Mutating a nanobody against a Thermoprotei clan AA aspartic protease

Target protease: MPVRLRIAIRSRLSGKELLVKALVNTGFTSDTPDIAVPVPLAEALGLWPIPREAISVSMETGGGVVEGYVVPQALVVRVVAEDRVSREVVANALINPHIGEVLISDYLAEELGIQILYPRRGIWRFADEQRERRSA

Starting nanobody (VHH): EVQLQESGGGLVQAGGSLRLSCAASGRTFSLFSMGWFRQAPGKEREFVAEILLAVGITYYADSVKGRFTISRDNAKNTVYLQMNSLKPEDTAVYYCAAESTTGEDFDYWGQGTQVTVSS

Backbone model:
Amino acid sequence: MPVRLRIAIRSRLSGKELLVKALVNTGFTSDTPDIAVPVPLAEALGLWPIPREAISVSMETGGGVVEGYVVPQALVVRVVAEDRVSREVVANALINPHIGEVLISDYLAEELGIQILYPRRGIWRFADEQRERRSA
Amino acid sequence: EVQLQESGGGLVQAGGSLRLSCAASGRTFSLFSMGWFRQAPGKEREFVAEILLAVGITYYADSVKGRFTISRDNAKNTVYLQMNSLKPEDTAVYYCAAESTTGEDFDYWGQGTQVTVSS
């Protein structure tokens, strides 16, 4: 089972905040803290229909290139565990009409201070702790 | 306190369809998600499907993707599992489960409903 994290996402544009489970996807690499969101979540966060700040982009997938949108620095993300929360990280929202779940980039995962220990077993931890945690 | 009540189980022929329902009652405002697990005789309980109640995002086990659909009616505090193209391997007791906004695991469970798929 892959690692999924419970995260809180707050929109800097609308002020709306929601809890979701997000997949840590090592194939989603970037030089910036990026989070890919499906359209239903973008709508709930007030980012759909797309805002004026959005930039059209082409996104590569395993099945080819698809159209999506980036809203720069639109979301504040934190990991929410039973006994603590992570630091907050401002992330770019990648609105992708062709995904069904939230994906966080390897860059964003590192900025949130998490380490994937056993990807197949779904085991991770906060980088500042010894305690191992299971995928959400 | 949250109570979960499943319904809709039964006997169905392979290739057929069945819809399970799970009604939540009690302090339902604190729930983050609801979902379905199943357990066949002699096997460990396995995840089937989950829906996040606020946003409607869904998650499925690989073995049921494309055949099962989880949905919700927040006004009735009820989730549904539409099971299509059923196979004998889907035979199990199906449990409704719920996770609170403050929990890390599914804390609430129903008593289960039997689904039997005959060849």

The site in question includes the protease's strand residues R4, R6 and L18 to K21, helical residues P40, L41 and A44, and loop residues P38, A81, E82 and G100 to V102. Numbering is sequential along each chain, not by an antibody scheme. Every complex here was modelled, and every binding outcome is a prediction from those models, not a measurement. Each round mutated the best design so far, called the reference, beginning with the starting nanobody.

1. E50V, in CDR2, was examined for binding, and the predicted result was a loss relative to the reference. It replaced an acid with a small hydrophobic side chain. Neither the starting nanobody nor the variant settled into a reliable pose, so there were no contacts to explain the difference.

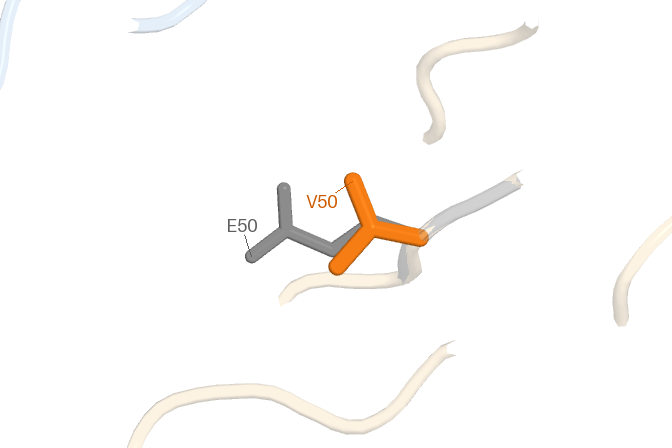
E50V, with the old binder laid onto the new pose and no target residue near enough to draw; in the close-ups, old side chains are gray, new ones orange and target residues blue. Dashes in these pictures mark polar contacts in a single prediction; some don't hold up in repeat predictions, and the text doesn't count them.

2. Bearing E50Y in CDR2 and T102D in CDR3, the nanobody was predicted to bind less strongly. The pair traded one acid for an aromatic ring and added another acid elsewhere. The pose stayed uncertain, and the two effects could not be separated.

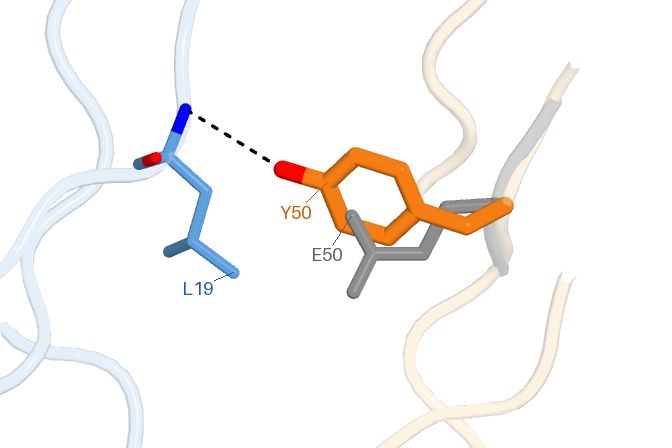
E50Y and target L19, with the old binder laid onto the new pose.

3. With Y59E made in CDR2, the nanobody was expected to bind worse. A broad aromatic surface gave way to a flexible, charged side chain, but again the model offered no dependable placement from which to read a cause.

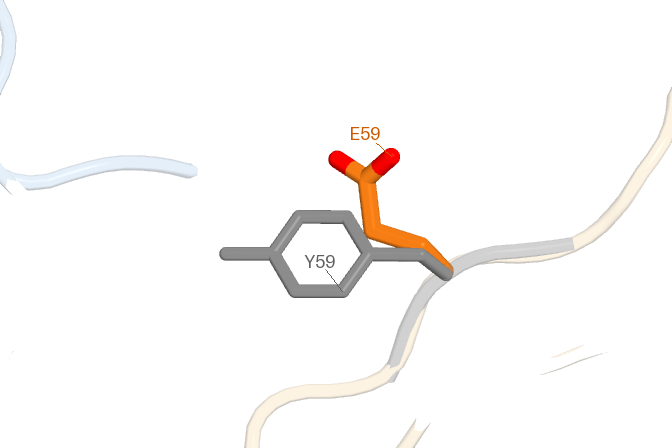
Y59E, with the old binder laid onto the new pose and no target residue within drawing range.

4. E50F in CDR2 plus T101E in CDR3 gave a predicted affinity loss, still without a trustworthy pose. Every variant that removed the nanobody's E50 had now fared worse, hinting that the acid was useful, although only E50V tested that alone. The starting sequence remained the reference.

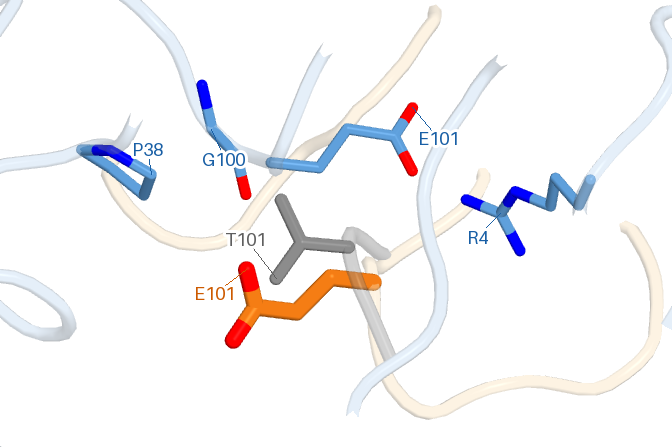
T101E and target R4, P38, G100 and E101, with the old binder laid onto the new pose.

5. For L52E in CDR2 with D105R in CDR3, the computed result was a gain, and this became the reference. A defined pose appeared, in which the nanobody's E52 hydrogen-bonded to the backbone of target K21 and its R105 lay against the target's last residue, A136. A carboxylate can accept a backbone hydrogen bond, which leucine's side chain cannot, so E52 may have helped fix the orientation. Neither mutation was tested alone, however.

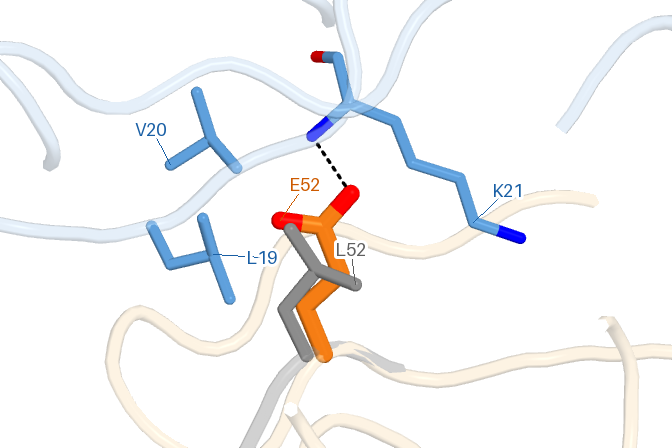
L52E beside target L19, V20 and K21.

6. Carrying T101K and E104D, both in CDR3, the nanobody was predicted to bind more strongly, and both were kept. Its K101 did what the threonine had done, resting against target L19 and hydrogen-bonding through its backbone to target R6. Its D104 stayed near the like-charged target E82 and now also made close contact with it. The added positive charge or the shorter acid might have suited the loop, but such similar contacts did not really explain the gain.

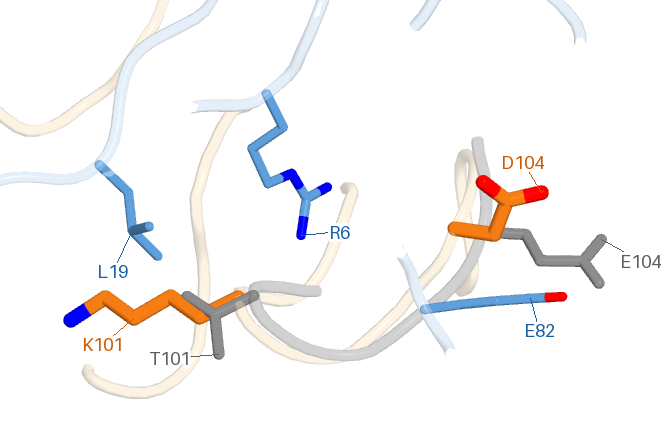
T101K and E104D with target R6, L19 and E82.

7. With E99D in CDR3, the nanobody was expected to bind about equally well, so the reference stood. The glutamate had lain along target R6 and formed salt bridges with both R6 and K21. Aspartate, one methylene shorter, kept only the R6 bridge, while the nanobody's Y59 picked up contact with K21. That new contact may have compensated, or the second bridge may have been worth little.

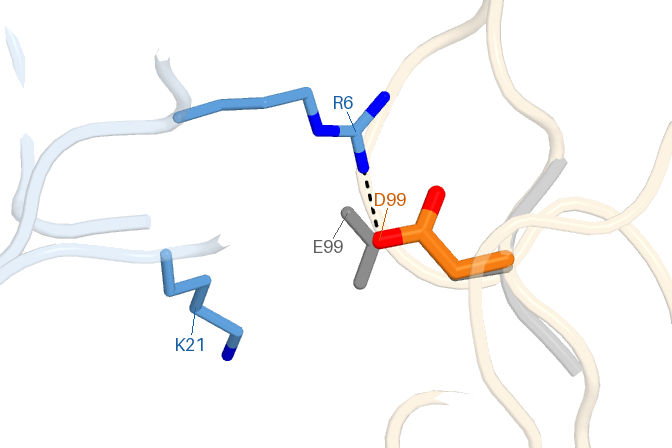
E99D with target R6 and K21.

8. E50Q in CDR2 plus S100Q in CDR3 led to a predicted drop in affinity. The nanobody's E50 had formed a salt bridge with target K21, and the neutral amide offered only a hydrogen bond. Q100 preserved the serine's backbone hydrogen bond to target R6, while the nanobody's V55 lost contact with target L41. Losing the charge pair was a plausible cause, though not an isolated one.

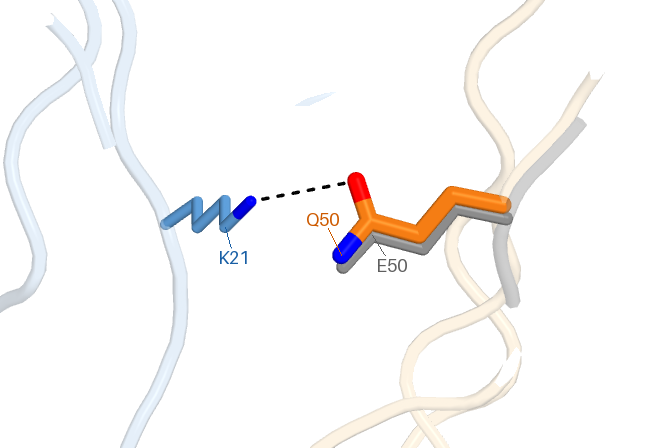
E50Q next to target K21.

9. V55Y, in CDR2, was examined next, and the predicted result was a large loss. The valine had sat against L41 in the target's helix, and with tyrosine the complex no longer had a reliable pose. The likely reading was that this hydrophobic spot suited a compact side chain and could not accommodate a long ring with a polar tip.

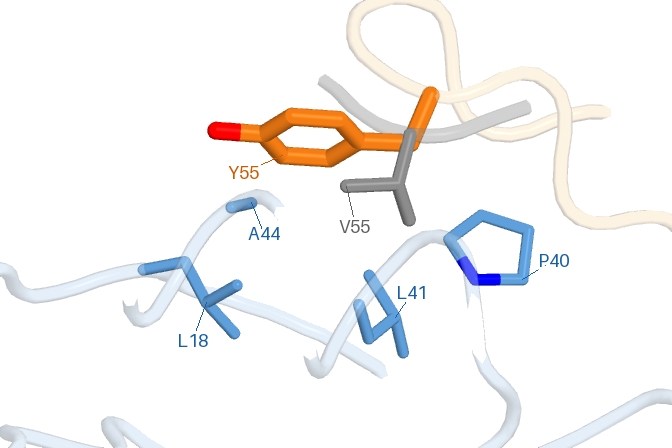
V55Y with target L18, P40, L41 and A44.

10. Bearing E50G in CDR2, the nanobody was predicted to bind less tightly. The salt bridge to target K21 disappeared, and glycine made no lasting contact in its place. Glycine can also loosen a backbone, but valine, tyrosine, phenylalanine and glutamine had all appeared here in losing variants too. The missing negative charge was the simplest common explanation.

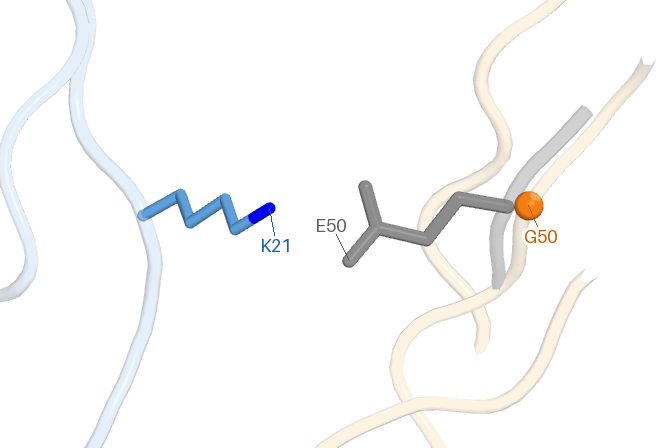
E50G near target K21.

11. With F32Y in CDR1 and E99D in CDR3, the nanobody was expected to bind far worse. The pose became uncertain, taking with it position 99's salt bridges and F32's contacts with target R6, L19, V20 and K21. Since E99D alone had been roughly neutral on the same reference, suspicion fell on F32Y, alone or in combination. A ring so closely surrounded may have had no room or hydrogen-bonding partner for an added hydroxyl.

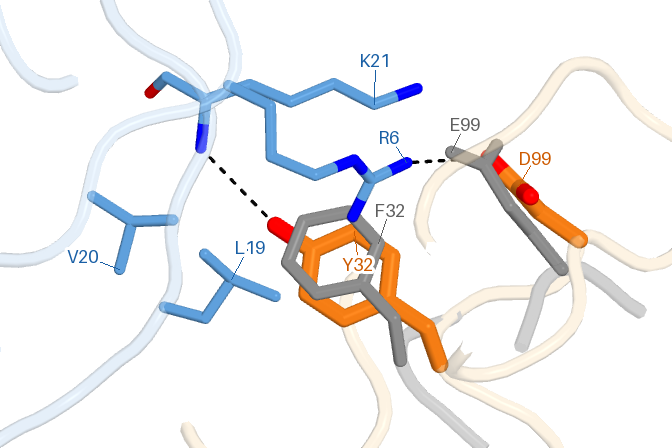
F32Y and E99D with target R6, L19, V20 and K21.

12. Y59W in CDR2 plus T102I in CDR3 produced a large predicted affinity loss and no dependable pose. The nanobody's Y59 had nestled against target R4 and E101, whereas its T102 only grazed target R6. The bulkier indole may not have fitted the tyrosine's space, but a hydrophobic isoleucine could also have disturbed CDR3.

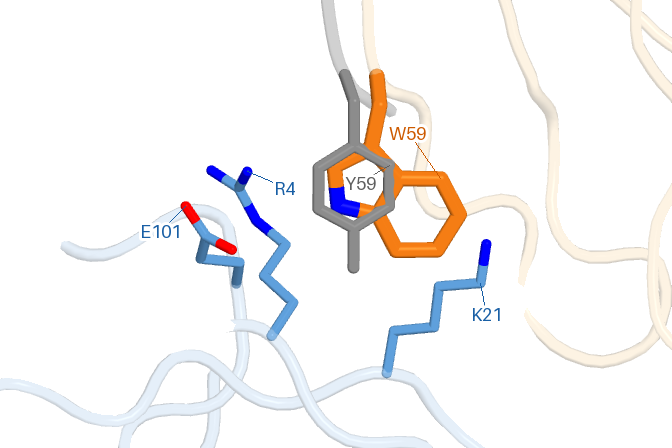
Y59W with target R4, K21 and E101.

13. For K101L with D104P, both in CDR3, the computed result was a steep loss. The nanobody's L101 retained the backbone hydrogen bond to target R6 and the contact with target L19, while P104 only brushed target E82. Removing the acid beside E82 might have seemed helpful, so the contacts explained little. Proline may have strained the loop, or the lysine's charge may have mattered.

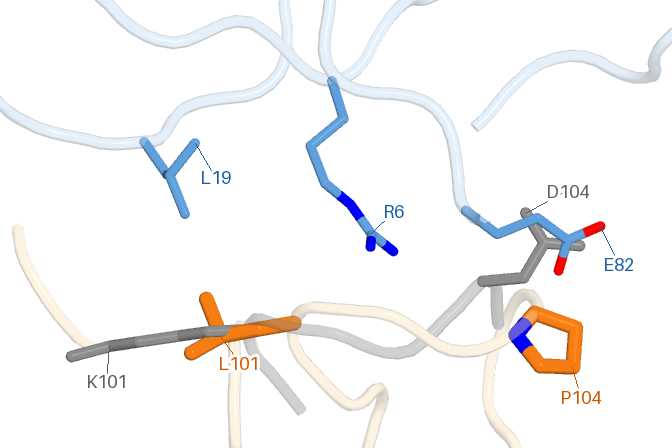
K101L and D104P with target R6, L19 and E82.

14. Carrying G103T in CDR3, the nanobody was predicted to bind more strongly, making this the new reference. The glycine's backbone hydrogen bond to target R6 was lost, and threonine made only slight contact with target E82. Elsewhere, though, the nanobody's R105 gained a salt bridge with E82 and its V55 reached target P40. The benefit was probably indirect, with a branched residue restricting the loop and adjusting how the nanobody sat.

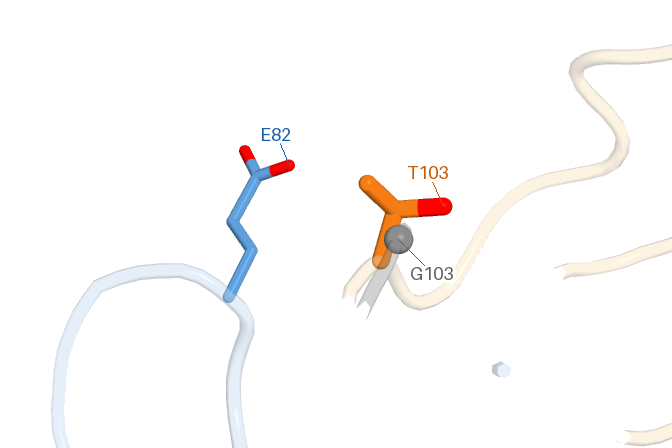
G103T beside target E82.

15. With T58H and Y59T, both in CDR2, the nanobody was expected to bind much worse. T58 had made no consistent contact, and histidine just skimmed target G100. Y59 had lain against target R4 and E101 and hydrogen-bonded to the K21 backbone; threonine lost that bond and scarcely reached the other two. A new contact between the nanobody's I57 and target P38 did not make up for it. Loss of the tyrosine's reach seemed the likelier cause, though the mutations came together.

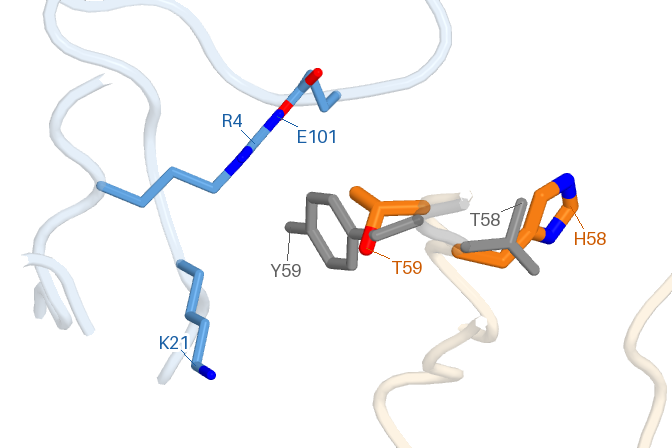
T58H and Y59T with target R4, K21 and E101.

The best design overall came from round 14 and carried L52E, T101K, G103T, E104D and D105R. It was predicted to bind far better than the starting nanobody, with moderate confidence in the modelled interface.

Final nanobody: EVQLQESGGGLVQAGGSLRLSCAASGRTFSLFSMGWFRQAPGKEREFVAEIELAVGITYYADSVKGRFTISRDNAKNTVYLQMNSLKPEDTAVYYCAAESKTTDRFDYWGQGTQVTVSS

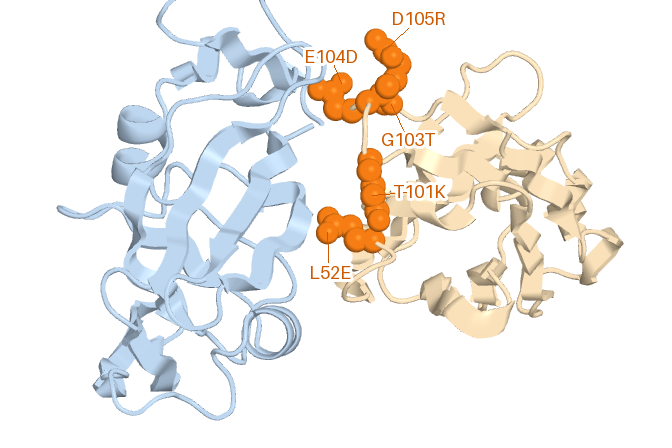
The whole final complex, with the target pale blue, the binder pale orange and side chains that differ from the start as orange spheres.

The predictions favor a binder built around the target's R6 and K21. On the nanobody, that means an acid at 50 to pair with K21 and another at 99 to pair with R6, where either glutamate or aspartate served. E52 and Y59 hydrogen-bond to the K21 backbone, and the CDR3 backbone at 100 and 101 holds R6. Close fit comes from phenylalanine at 32 against the target's L19 to K21 strand, compact valine at 55 against target P40 and L41, and tyrosine at 59 against target R4 and E101. In CDR3, the models favor threonine at 103 and arginine at 105 facing target E82, along with K101 and D104, which were only tested as a pair.

The predictions argue against removing the charge at 50, enlarging 32 or 55 to tyrosine, replacing Y59, or combining leucine at 101 with proline at 104. Several of those warnings rest on double mutants, so they are less certain than the ones for positions 50 and 55.